# Side-chain swaps in a minibinder for zeta-carotene desaturase

The binder covered a largely helical surface of zeta-carotene desaturase from Lamiales, combining a greasy N-terminal helix with neighboring helices and loops that carried both hydrophobic and charged groups. All structures and binding effects described here were computed by a prediction model, not measured at the bench.

Target sequence, possibly one domain of the protein: MAATTITKWMILSLNMFIILTLTHAQQVPCFFIFGDSQSDNGNNNPLITKAKADYPPYGVDFPGAIPTGRFTNGKNIADCLAEFLEFPHPIPPFAATKGPALLKGLNYASGAAGILDNSGINLGDRLCMNRQLENHKATIAQIAPLLGNQTSADVYLNQCLYVVNIGSNDYINNYYQQPPSPSSSLTPDAFADELIATFSTQLNSLYELGSRKVAVFGVGLIGCIPQEILLYPITNGSPCVDDINIAVGIFNGKLVSLINDLNTKLPNAQFTYINMTSIALGGPGPAGVTEVNAPCCEVQKAGDSAPGQCLPNGSVCENRDEYIFFDNFHPTEISNTFTASRAYRAFLLTDTSPVDIDHLVR

Starting binder, 81 residues in four helices: HPWSKKDILLKMLLRILKAYLKTGDREKLKAHIAQLKPFRGEERFNAIMDLIDDMDSEELREALRRTVREIERYLERRARE

Computed backbone of the complex, before any changes:
Amino acid sequence: MAATTITKWMILSLNMFIILTLTHAQQVPCFFIFGDSQSDNGNNNPLITKAKADYPPYGVDFPGAIPTGRFTNGKNIADCLAEFLEFPHPIPPFAATKGPALLKGLNYASGAAGILDNSGINLGDRLCMNRQLENHKATIAQIAPLLGNQTSADVYLNQCLYVVNIGSNDYINNYYQQPPSPSSSLTPDAFADELIATFSTQLNSLYELGSRKVAVFGVGLIGCIPQEILLYPITNGSPCVDDINIAVGIFNGKLVSLINDLNTKLPNAQFTYINMTSIALGGPGPAGVTEVNAPCCEVQKAGDSAPGQCLPNGSVCENRDEYIFFDNFHPTEISNTFTASRAYRAFLLTDTSPVDIDHLVR
Amino acid sequence: HPWSKKDILLKMLLRILKAYLKTGDREKLKAHIAQLKPFRGEERFNAIMDLIDDMDSEELREALRRTVREIERYLERRARE
């Protein structure tokens, strides 16, 4: 190799390494997570529910290969966000955490949880959004004694980051569930209005509980998940179930309006919308992915305990970094990493509104 | 071992480089690197893009193989901390 060629690769390698090196401390003192199976890291494990992921092959790529209750092969989206925020350890689940450890934040997310209390009830127990807010109230009651007084607790709570990533189960395990729910008879617009009315109350409650820096994720393209394609066969050559994605788009549009209203009326509130559609469809996508329609794990079938989740001790694909989906519902670690990176630092102007998480926590 | 933003970004970069080594697709390489959007300065990002454009396919492949090995060694050391 010529001396000039050796010099070029050394400069390229050095610049690539330096451009991505950061030595900063945690960007926020605490990180609180609300959501569903996309963020659940063990809260469902003690519950009587079909929505559990505390068995292999879930967690096959997580440290120790332990099935922690994460609905994926490795890190979930909340883990990836915590890593971007420079938290040196995962944000612990509410179910397993007591005492001073809670001062870094807690993860309240619960598999099958929705905005509505009854979403996911077909799968058994879960901590719906209202229950997660009750659990957060219990956490807050512990913070004032730990910090010495309520004024210190209020200041602390204003400085935290809050992530709310919920709504998919209001569609998957309510509006589009099989057999139909009572909500299934509503128009997509009327159902979205019901969700937004409830979610408005919940986000206002979160603000009253001390939140100021809040990232709210839209519902993703759930018409593209393997389980929905299985249940609602595509006959028009579309890559996904269009009717489901249209209904989700109506909800997401109303959610953007709600976030704008909250920022206008709530003093010092900084809510930001994370546009899952922009992240999924815009730009080059995650590098190295070749499988966008099929799950990496062998999935349970209709008639099994948890259809669409991994078969307990079942087979798993070797090339997991090439798959978007781990099971019929949930993204792989590489997909979670990609989504978190775009939410943390927007690539397209449409990825976040008004700012990305990096700018929100500054 | 403690988590860090550097580790997750290096894992993402590692996947980008390995995808190029598998496919040879220089335009996807550049597009994926651009998607990372550097924090540290536009000059270093531009230098990376300029070097990618200046190298022929054999030079670029060898440069990226070496960079992949450096990242892998770093991440292996991190896993032991």

## Step 1: K5→R

Binder K5, in helix 1, lay against target F84, E86 and Y344 and hydrogen-bonded to Y344. Computed binding went down with arginine. R5 added a salt bridge to target E86 and a hydrogen bond to Q27, but binder K6, R40 and E70 lost contacts, possibly offsetting those gains. The starting design remained the running best.

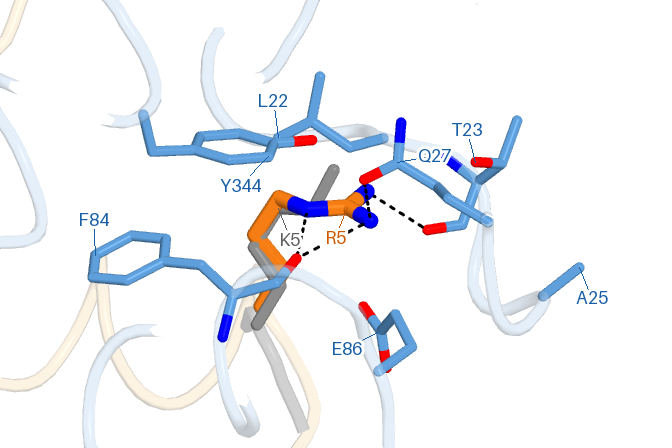
K5→R near target Q27, F84, E86 and Y344, with the old side chain gray, the new one orange and target residues blue. Only one of the repeated predictions is pictured each time, with dashes for its possible hydrogen bonds; the text counts only contacts that most of the models share.

## Step 2: L36→Y

In helix 2, binder L36 rested on target L20. Tyrosine was predicted to destabilize the complex severely and was rejected. Y36 still met L20, while hydrogen bonds from binder helix 4 to target T5 and S13 disappeared. A bulky ring with a polar tip may have fitted this greasy spot poorly.

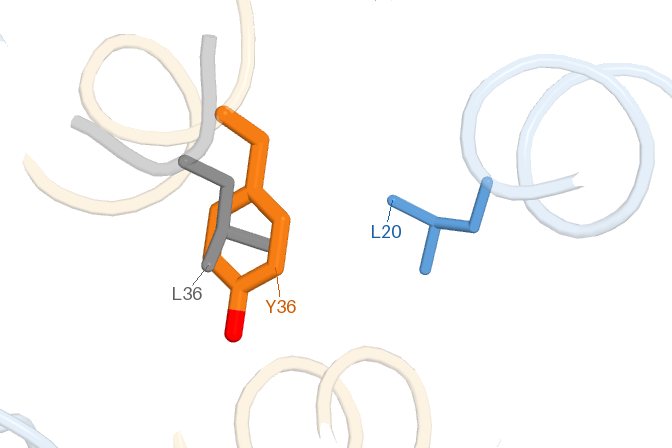
L36→Y beside target L20.

## Step 3: K11→R and A19→V

Both swaps fell in helix 1, where binder K11 sat near the like-charged target K75 and A19 grazed target G288. Computed binding went up, and the pair entered the running best. R11 remained near K75 but formed a salt bridge with target E83, while V19 packed against target A287 and G288. Binder R15 traded its salt bridge with target D321 for a hydrogen bond to the G288 backbone. Charge pairing and fuller packing were both plausible causes, but neither swap was tested alone.

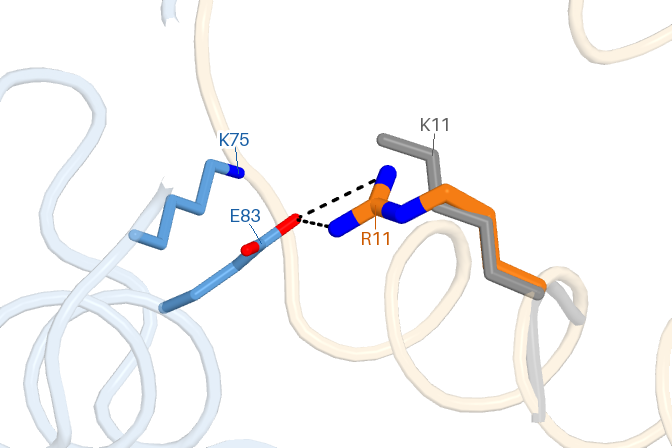
K11→R with target K75 and E83.

## Step 4: K6→Y

Binder K6 only brushed target F17. With tyrosine, computed binding held level, so the swap was not kept. Y6 hydrogen-bonded to the F17 backbone and lay on target L20 and T21, additions that apparently counted for little.

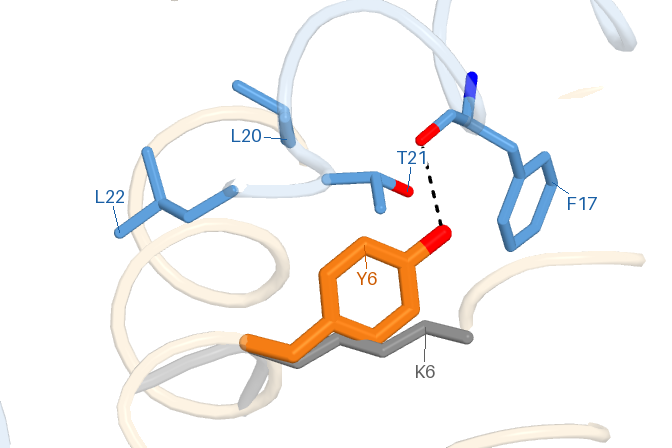
K6→Y near target F17, L20 and T21.

## Step 5: P2→L and M55→W

These binder loop residues touched target P88 and K8, respectively. The pair was predicted to leave stability about the same and was set aside. W55 spread across target K8, W9 and L12, whereas L2 scarcely reached P88, so a gain may have balanced a loss.

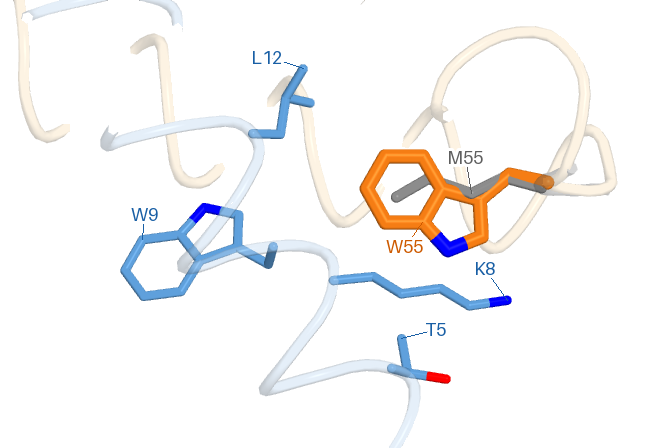
M55→W among target K8, W9 and L12.

## Step 6: K6→N and M55→N

Asparagine replaced both binder K6, which skimmed target F17, and M55, which leaned on target K8. No clear shift in computed binding followed, and neither was retained. N6 hydrogen-bonded to the backbone of target I19, and N55 still touched K8. Having accepted both aromatic and small polar residues, these positions seemed permissive.

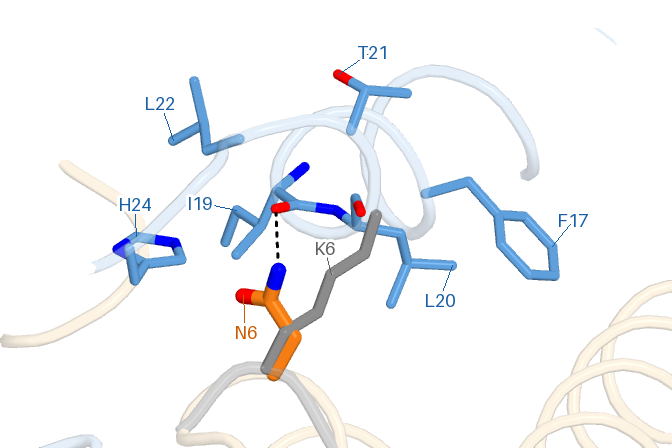
K6→N near target F17, I19 and L20.

## Step 7: L10→F and Q35→L

Binder L10 contacted target F17 and L20. Binder Q35 lay against target P284, F338 and F347, hydrogen-bonding to R342 and the G285 backbone. Computed binding barely moved, leaving the running best in place. F10 additionally reached target T21, and L35 kept the packing without the hydrogen bonds. Those bonds were perhaps dispensable, unless F10 compensated.

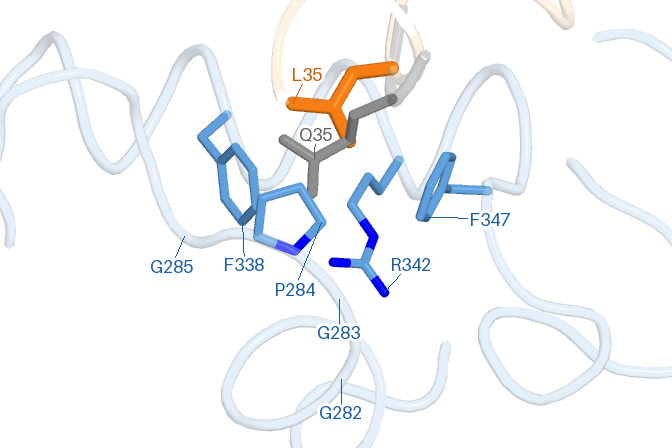
Q35→L with target P284, G285, F338, R342 and F347.

## Step 8: K22→N and E62→D

Binder K22 formed a salt bridge with target E322, while binder E62 had no lasting partner. The swaps were predicted to be neutral and were dropped. Neither new residue held on to the target, suggesting that the bridge contributed little.

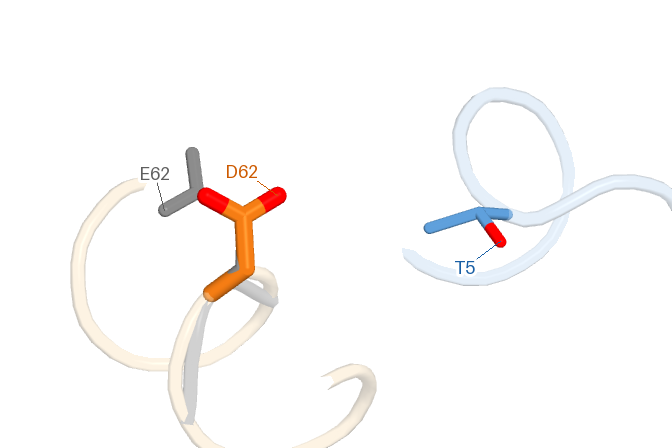
E62→D near target T5.

## Step 9: K5→I and D7→Y

Binder K5 held its place against target F84, E86 and Y344, and binder D7 hardly met target E83. Predicted stability was essentially unchanged, and the running best stood. I5 lost the hydrogen bond to Y344 but preserved the packing and the backbone bonds to E83 and E86, while Y7 remained marginal. Position 5 apparently did not require a positive charge.

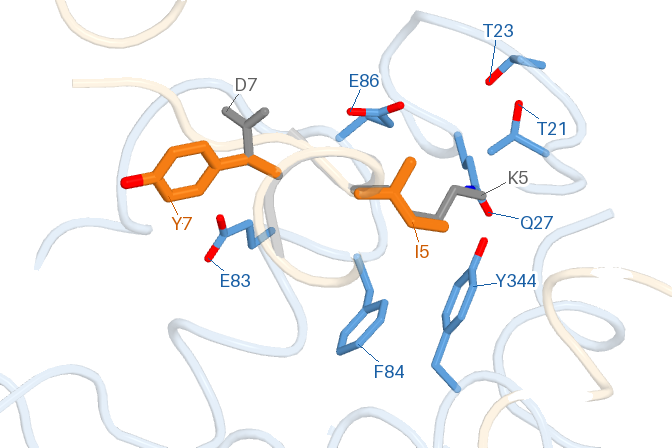
K5→I and D7→Y near target E83, F84, E86 and Y344.

## Step 10: K5→R and Q35→G

Arginine again replaced binder K5 beside target E86 and Y344, while glycine removed the binder side chain that engaged target P284, F338, R342 and F347. Computed binding stayed about level, and the pair was not adopted. R5 hydrogen-bonded to target T23, Q27 and Y344, whereas G35 only skirted F347. The contacts did not explain why arginine was tolerated here but not in step 1; both the background and the accompanying swap differed.

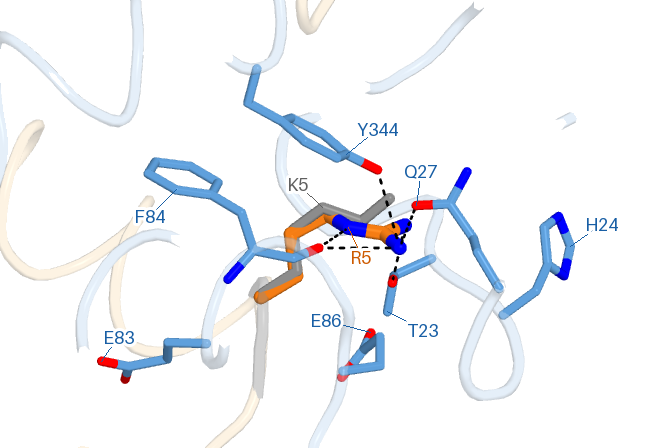
K5→R near target T23, Q27, E86 and Y344.

## Step 11: R40→F

In the running best, binder R40 of helix 2 had no persistent target contact. Phenylalanine was predicted to stabilize the complex and was carried forward. F40 settled against target M16 and I19, probably covering these greasy side chains better than a flexible, charged arginine could.

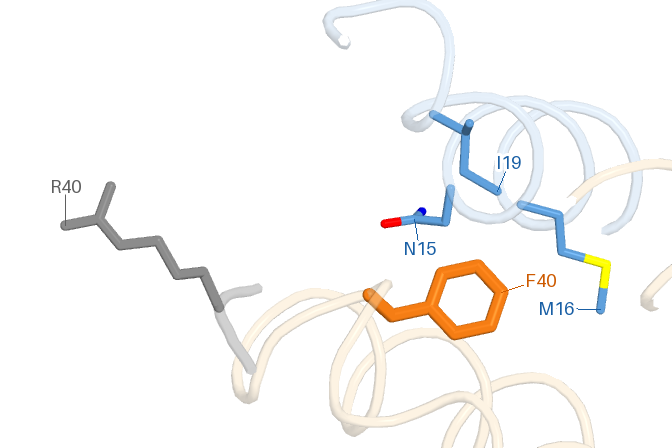
R40→F near target M16 and I19, with the old binder laid onto the new pose.

## Step 12: R15→K

Binder R15 hydrogen-bonded to the backbones of target A287, G288 and D321 and touched I334. Lysine made no appreciable difference to computed binding and was not kept. K15 exchanged those bonds for a salt bridge with D321, so either long, positive side chain seemed to serve.

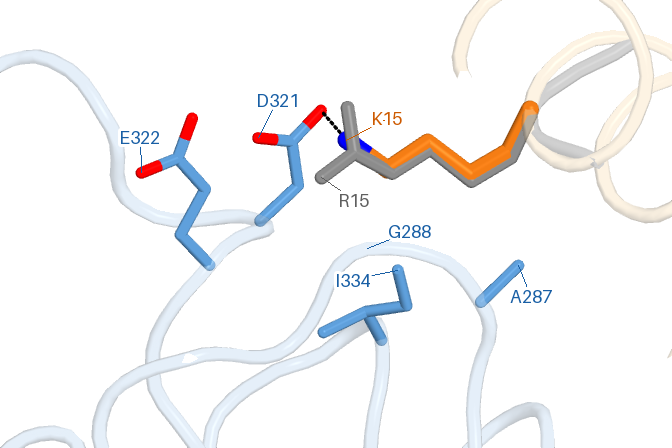
R15→K with target A287, G288, D321 and I334.

## Step 13: L13→M and R66→W

Binder L13 sat against target M16, and binder R66 against target W9. Predicted stability remained similar, and so the running best was retained. M13 preserved the hydrophobic contact, while W66 extended over target W9, M10 and S13. The wider coverage brought no evident benefit.

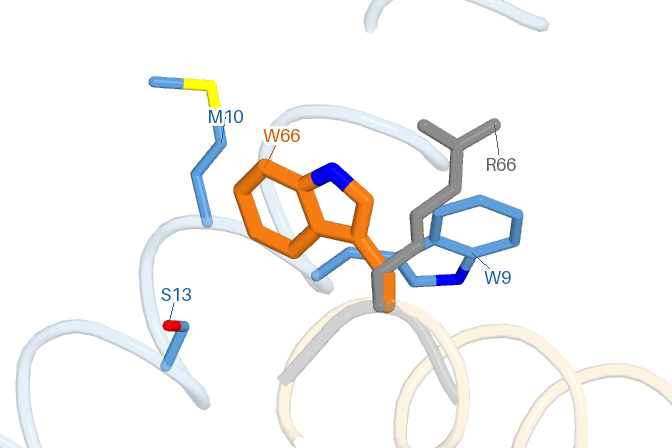
R66→W with target W9, M10 and S13.

## Step 14: I8→E and L13→D

Binder I8 nestled among target C80, E83, F84 and T337, and binder L13 met target M16. Computed binding went down sharply, and the pair was discarded. The variant could not be placed reliably on the target, leaving its contacts unknown. Burying carboxylates in hydrophobic sites was probably costly, and E8 may also have repelled target E83, but the swaps could not be judged separately.

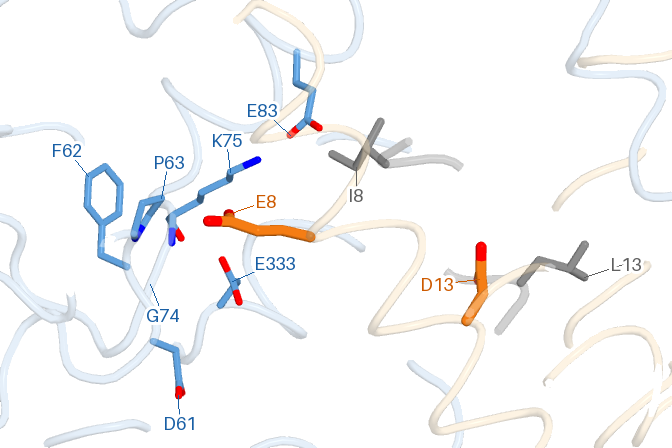
I8→E and L13→D, with the variant laid onto the earlier design's pose and target residues including F62, K75 and E83 drawn.

## The resulting design

The best design overall came from step 11 and carried K11→R, A19→V and R40→F. Its computed binding was far above that of the start, and its interface was predicted with confidence.

Final binder: HPWSKKDILLRMLLRILKVYLKTGDREKLKAHIAQLKPFFGEERFNAIMDLIDDMDSEELREALRRTVREIERYLERRARE

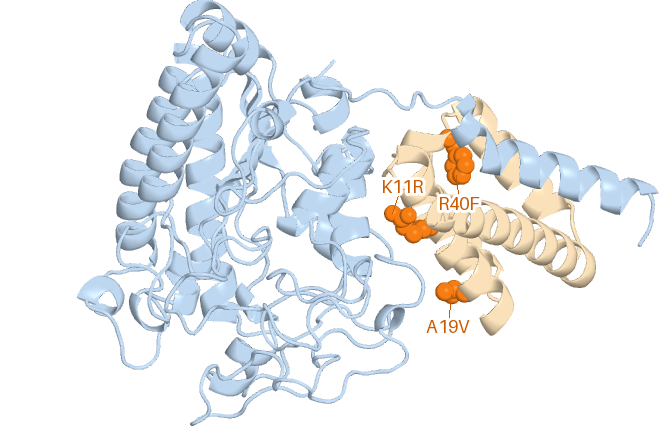
The whole final complex, with the target pale blue, the binder pale orange and side chains differing from the start as orange spheres.

## What this target wanted from a binder

The predictions favored hydrophobic coverage of the target's N-terminal helix: phenylalanine at binder position 40 against target M16 and I19, leucine or methionine at 13, and leucine at 36. Binder I8 occupied a second greasy site beside target F84. Binder W3, L9, M12, F39 and I48 also lined the interface, although their importance went untested.

Around these sites, the predictions favored binder R11 near target E83 together with V19 against target A287 and G288, and accepted arginine or lysine at 15. Binder positions 6, 35 and 55 tolerated varied side chains, and extra contacts at 6, 55 or 66 yielded no clear predicted gain. The predictions argued against tyrosine at 36, acidic residues at 8 and 13 together, and, less consistently, arginine at 5.